Engineer: The target is a bacterial flavin reductase family protein: MRTLRDALGRFATGVAVVTTTSPGGRRTGVTVNSFTAVSLDPALVLWCLSERAPSVPAFLRAGRFAVNVLAAGQADLSQRFARPAPDKFAGVETCLTPSGLPALAGALAFFACRTVTTYEAGDHRLFIGEVEHFQWQEGEPLVFHGGRYRELCTMDLAMDRIGA

The starting design is a 77-residue minibinder: GKFESPEELFDYIMSFGNDGRYRIKNPSAEDLRYYQDMYLDALEEGDEDVIRHFERNADVYGEEFQAFVRREAARYR

Backbone model:
């Protein structure tokens, strides 16, 4: 089938869980593959969420969010945050950040952001945020392609003399 | 927790679809109060984006919340 969904699925992406904390302390998180960089100066990132998602009002009211870029071994975490559920954070190892935004343990990168603006775009809302804090670690990313989780595969053609 | 098909997984990750996949079937009393308070706060603050979300998508949060939004929207508007 040659649907728009199939065509969009040709573009391989990483996978991220976007998190926030409501003023009352309730944590919210949602899996997306729409995370992208926008600008380095100011440091801006973007992600998209369906207007139907029950997490929309929490993200709007919080005025801030964190992007947790997932590692290859974190497909279960991706699935957990992709669906509505009563308590997505139950049993999930998190770190507190100075901003109080949930950081998911094991993620490759974390971007703590202040929401700069949002746009309604068809059936989604775009969130643009300015990065106030970030951290990252080495590792292989969780990849999404063709509706499936994938891993990067590096051809082992020769020993990497620079990395040795 | 696994998804049944690549198409289903794609839809959740891309947040596609206007079907029932986002509906909260049996919200707890705590969750209902949380959403109700958020909507009331948005009304008092004039937060149009939050107001519009809840009014357009009240069915996502269950029948009791939907009825609540209808009552409060009529009172404020």
């Amino acid at each position: 089938m040659r649907t728009l969904r199939d065509a969009l699925g040709r573009f391989a992406t990483g996978v991220a869980v976007v998190t926030t904390t409501s003023p009352g302390g309730r944590r919210t998180g949602v899996t997306v593959n729409s995370f992208t960089a926008v600008s380095l100066d100011p440091a801006l990132v973007l992600w998209c969420l369906s207007e139907r998602a029950p997490s929309v009002p929490a993200f709007l009211r919080a005025g801030r969010f964190a992007v947790n870029v997932l590692a290859a071994g974190q497909a279960d975490l991706s699935q957990r945050f992709a669906r509505p559920a009563p308590d997505k954070f139950a049993g999930v190892e998190t770190c507190l950040t100075p901003s109080g935004l949930p950081a998911l343990a094991g993620a490759l990168a974390f971007f703590a952001c202040r929401t700069v603006t949002t746009y309604e775009a068809g059936d989604h809302r775009l969130f643009i945020g300015e990065v106030e804090h970030f951290q990252w670690q080495e590792g292989e990313p969780l990849v999404f392609h063709g509706g499936r989780y994938r891993e990067l595969c590096t051809m082992d053609l020769a020993m990497d003399r620079i990395g040795a | 927790g696994k998804f049944e098909s690549p198409e289903e997984l794609f839809d959740y990750i891309m947040s596609f679809g206007n079907d029932g996949r986002y509906r909260i079937k049996n919200p707890s009393a705590e969750d209902l109060r949380y959403y109700q308070d958020m909507y009331l706060d948005a009304l008092e603050e004039g937060d149009e984006d939050v107001i519009r979300h809840f009014e357009r998508n009240a069915d996502v949060y269950g029948e009791e919340f939907q009825a609540f939004v209808r009552r409060e929207a009529a009172r404020y508007r």

Where does it sit?

Analyst: Its first helix lies against target F144 and Y149, with R5 and R83 on the flanks. A loop covers target P54, and the other two helices reach target R26, P57 and R61. All structures and changes in binding described here are predictions rather than measurements.

Engineer: What happens in the first trial, Y22V/V50Q/V60E?

Analyst: Predicted binding is far weaker. Originally, binder Y22 spans target S50, R52, A53, P54 and P84, while V50 meets target L60 and R61, and V60 meets P54. Losing that packing is a plausible cause, but the mutant cannot be placed reliably, so its contacts are unknown.

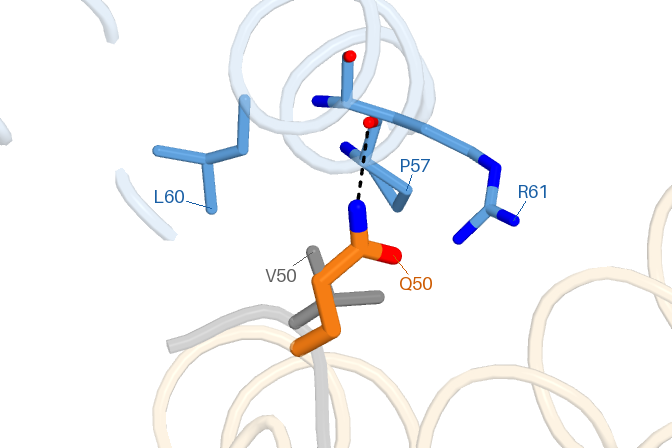
V50Q near target P57, L60 and R61, with the old side chain gray, the new one orange and target residues blue. The close-ups each come from a single predicted structure, whose polar contacts are dashed; the text counts only contacts that most of the models share.

Engineer: And E30D/A42P/E45D, again on the starting design?

Analyst: It comes out behind in the prediction. The shorter aspartates lose salt bridges to target R26 and R61. Binder P42 rests against R61, though proline may also strain its helix.

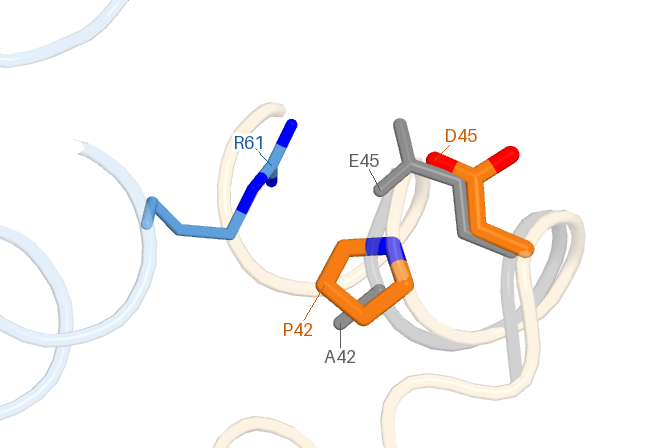
E45D and A42P beside target R61.

Engineer: What about L9I/Y12M in the first helix?

Analyst: Predicted binding is about the same. Both positions keep their target partners, with I9 adding G147 and M12 adding Q79. Meanwhile, binder F3 loses target A82 and R83, so gains and losses may cancel.

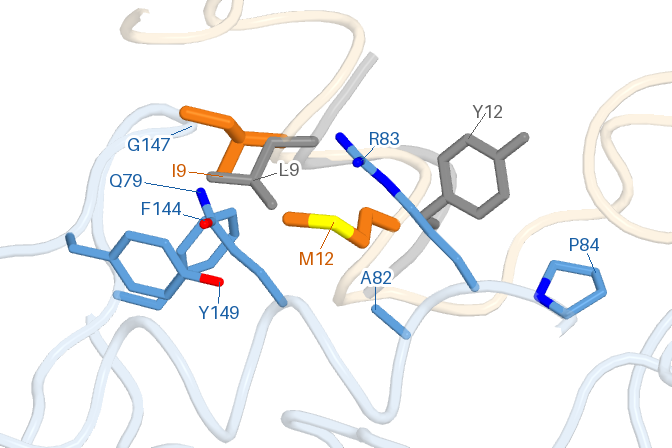
Y12M and L9I with target Q79, A82, R83, F144, G147 and Y149.

Engineer: How does E45S/H53W/Y61F fare?

Analyst: It comes out level in the prediction. Binder S45 holds target R61 by a hydrogen bond instead of a salt bridge. W53 keeps the histidine's contacts and adds packing against target E51, while F61 stays on target P54 but lacks the hydroxyl that bonded to its backbone.

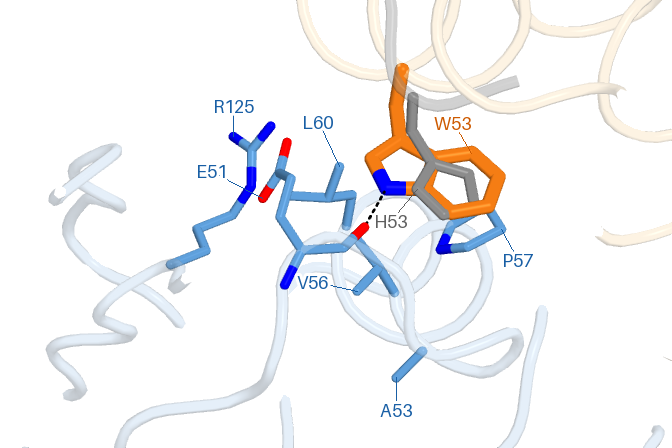
H53W among target E51, V56 and P57.

Engineer: What does P6N/D31T do?

Analyst: The modelled interface is about as good as before. Binder N6 keeps target R148 but loses G147, and T31 gives up the salt bridge to target R26. Elsewhere, binder M14 picks up target L8.

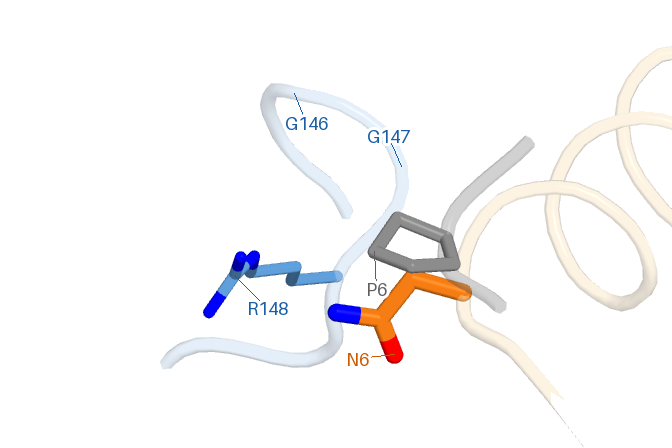
P6N beside target G147 and R148.

Engineer: And Y34S/V60Q?

Analyst: The modelled interface deteriorates sharply. Binder Y34 hydrogen-bonds to target S22 and lies against R26, whereas serine only grazes R26. Q60 swaps packing on target P54 for hydrogen bonds to target R52. The new bonds seem a poor substitute for the lost packing, though either mutation could be responsible.

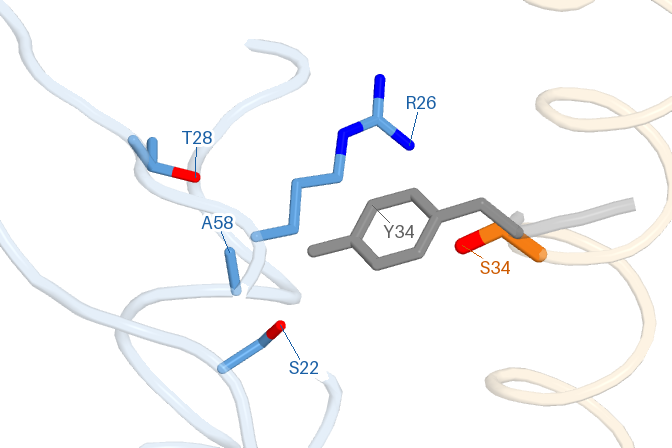
Y34S near target S22 and R26.

Engineer: What comes of S15G/V50A?

Analyst: There is little change in predicted binding. Glycine gives up the serine's hydrogen bonds and packing with target S50 and H124, and binder A50 keeps target R61 while losing L60. Those lost contacts appear dispensable here.

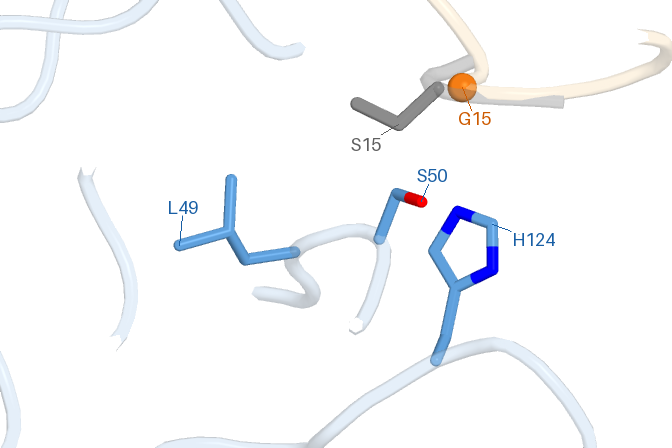
S15G next to target S50 and H124.

Engineer: How about K2L/Y34K?

Analyst: Predicted binding is weaker. Binder L2 gains contact with target Q79 and a backbone hydrogen bond to R83. However, K34 loses the bond to target S22 and puts a positive charge beside target R26, which also loses its salt bridge to binder E30. Repulsion may compound the loss of the ring.

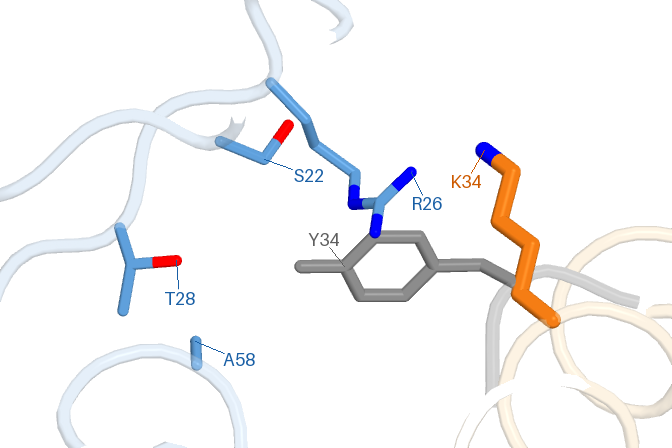
Y34K with target S22 and R26.

Engineer: And Y34F/R56K?

Analyst: This one roughly ties in the prediction. Binder F34 lies against target S22 and R26 without a hydrogen bond, and K56 drops the salt bridge to target E120. Set beside the serine and lysine trials, this suggests that the ring at position 34 matters more than its hydroxyl.

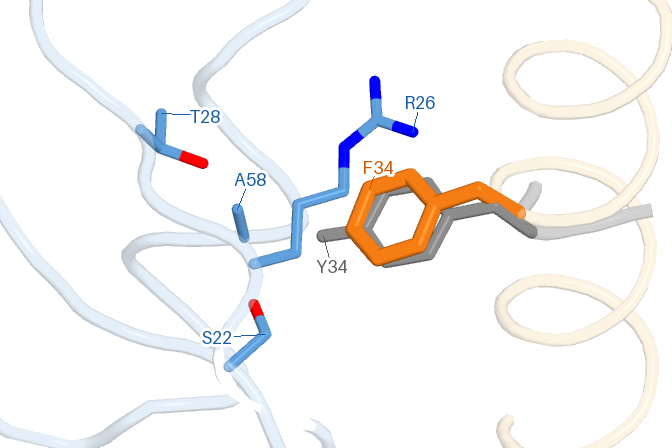
Y34F beside target S22 and R26.

Engineer: What happens with F3H/F16G/D31E?

Analyst: Predicted binding holds about steady, so the starting design remains the best design so far. Binder position 3 lets go of target Q79, A82 and R83, position 16 of L8 and H124, and position 31 of R26. Binder I13 gains target V32, and N18 bonds to the backbone of target R52, but the contacts don't fully explain why the losses cost so little.

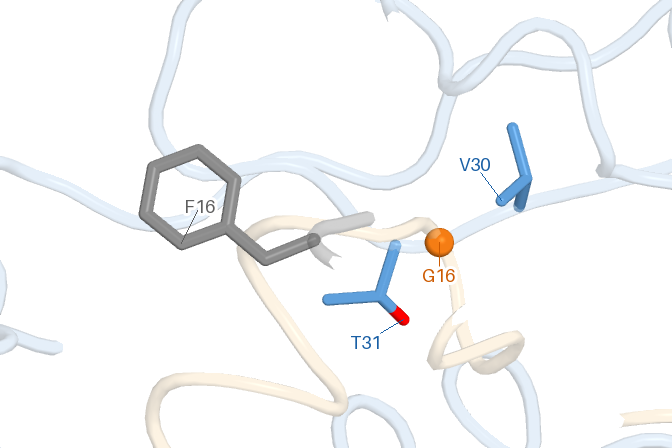
F16G near target V30 and T31, with the old binder laid onto the new pose.

Engineer: What about Y12W/S15G?

Analyst: It comes out ahead in the prediction and becomes the best design so far. The larger ring of binder W12 keeps target A82 and R83 and extends to P84, while G15 again only brushes target S50 and H124. Since S15G brings no gain alongside V50A, tryptophan is the likelier contributor, although no trial tests it alone.

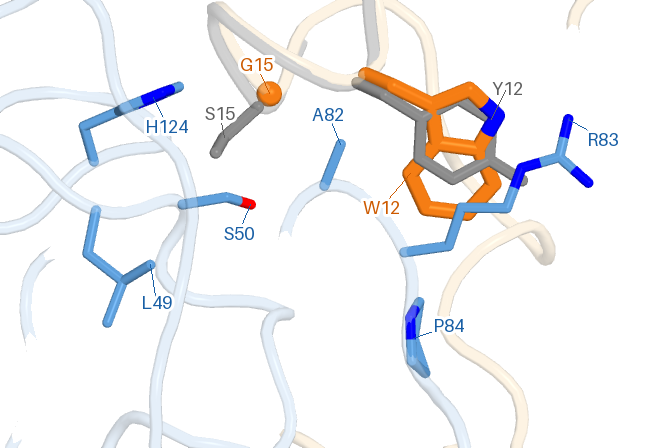
Y12W and S15G with target S50, A82, R83, P84 and H124.

Engineer: With those carried forward, what does P6H/M14Y/M38I do?

Analyst: The modelled interface improves, and all three mutations are kept. Binder H6 hydrogen-bonds to target R148 and the backbone of G147. Y14 retains the backbone bond to target H124 and adds a hydrogen bond to N33, plus packing against N33 and F144. Tyrosine's ring and hydroxyl plausibly suit this partly aromatic, partly polar patch. I38 stays on target R61 but loses P57.

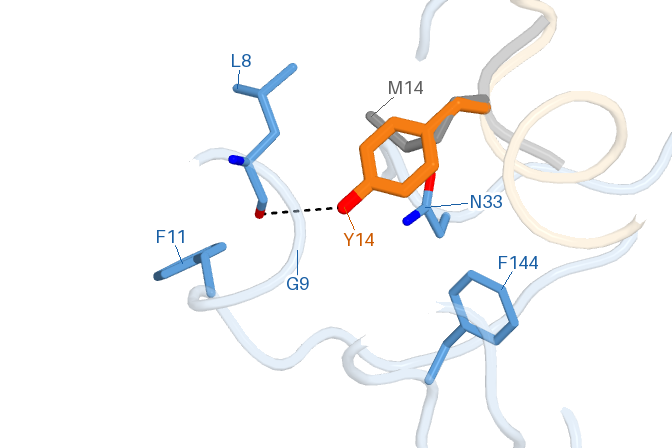
M14Y among target L8, F11, N33 and F144.

Engineer: What if Y14M/I38M restores the two methionines?

Analyst: Predicted binding weakens relative to the best design so far. Binder M14 loses target N33 and F144, while M38 regains target P57. With H6 still present, this points to a benefit from Y14, I38 or both, and both stay.

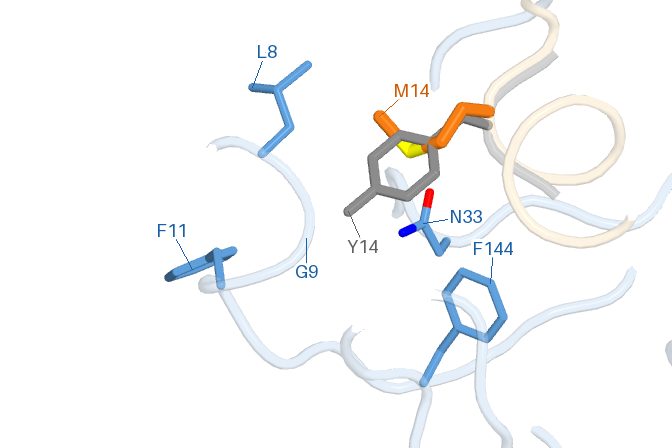
Y14M among target L8, F11, N33 and F144.

Engineer: How does D31I/Y34A fare?

Analyst: It falls behind in the prediction. Binder I31 cannot form the salt bridge to target R26, and A34 loses the bond to target S22 and nearly all contact with R26. Earlier trials tolerate losing that bridge, so the missing ring is the stronger suspect.

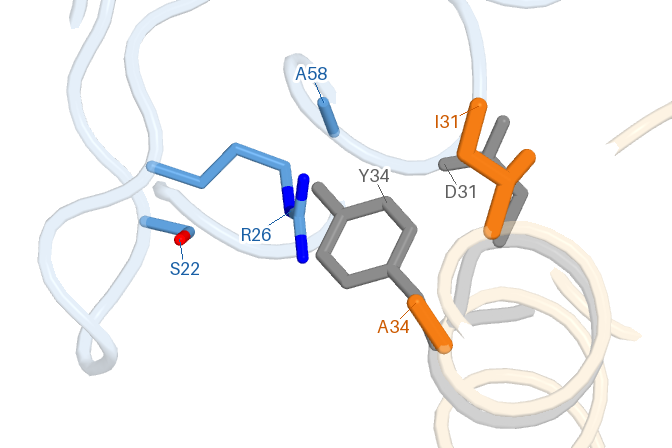
Y34A and D31I near target S22 and R26.

Engineer: And H6D/F10Y/D19P?

Analyst: The modelled interface deteriorates. Binder D6 trades the histidine's hydrogen bonds for a salt bridge to target R148, Y10 adds bonds to the backbone of target R5 and G9, and P19 engages target R52, which the aspartate hardly reaches. These contacts don't explain the decline. Burying polar groups or stiffening the loop might carry a cost.

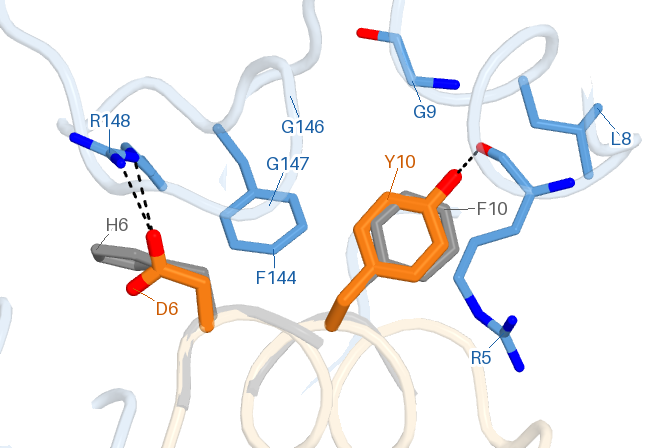
F10Y and H6D with target R5, G9, F144, G147 and R148.

Engineer: What does D19N/I38L/V50N give?

Analyst: Weaker predicted binding. Binder position 19 still only skims target R52. L38 largely withdraws from target R61, N50 shifts from target L60 and R61 to P57 and L60, and binder D47 loses its salt bridge to R61. Loosening the hold on that arginine may hurt, as may placing an amide against nonpolar residues.

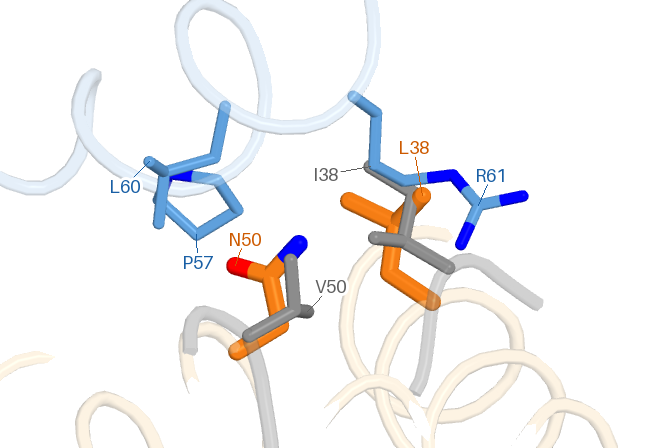
V50N and I38L beside target P57, L60 and R61.

Engineer: Which design is best overall?

Analyst: The one carrying P6H/Y12W/M14Y/S15G/M38I, with a confidently modelled interface and far stronger predicted binding than the start: GKFESHEELFDWIYGFGNDGRYRIKNPSAEDLRYYQDIYLDALEEGDEDVIRHFERNADVYGEEFQAFVRREAARYR

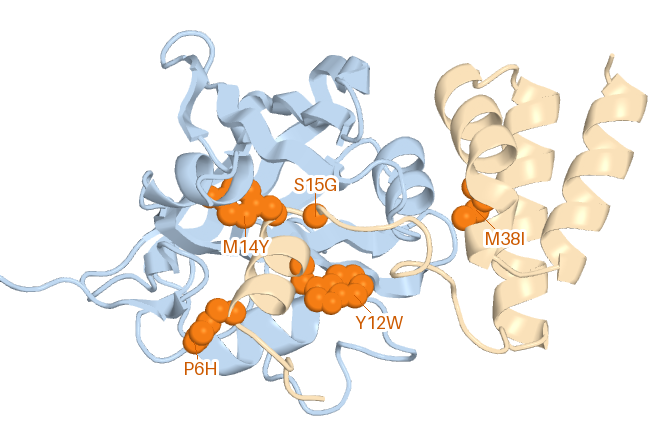
The final complex, with the target pale blue, the binder pale orange and the side chains changed from the start as orange spheres.

Engineer: So what does this target want from a binder?

Analyst: The predictions favor aromatic packing supported by hydrogen bonds, though individual roles are inferred because the mutations come in groups. On the binder's first helix, that means tryptophan at 12 against target A82, R83 and P84, and tyrosine at 14 against target N33 and F144. Binder H6 and I38 accompany them, without separate evidence of benefit. Position 34 appears to need a ring against target R26, either tyrosine or phenylalanine. Binder Y22 and V60 are worth keeping over target P54, as is a small nonpolar residue at 50 beside target R61.

The predictions disfavor designs with a small or positively charged residue at 34, polar replacements at 50 or 60, or shortened acids combined with a proline in the second helix. The salt bridges from binder positions 31, 45 and 56 seem more negotiable, and extra hydrogen bonds alone do not ensure stronger predicted binding.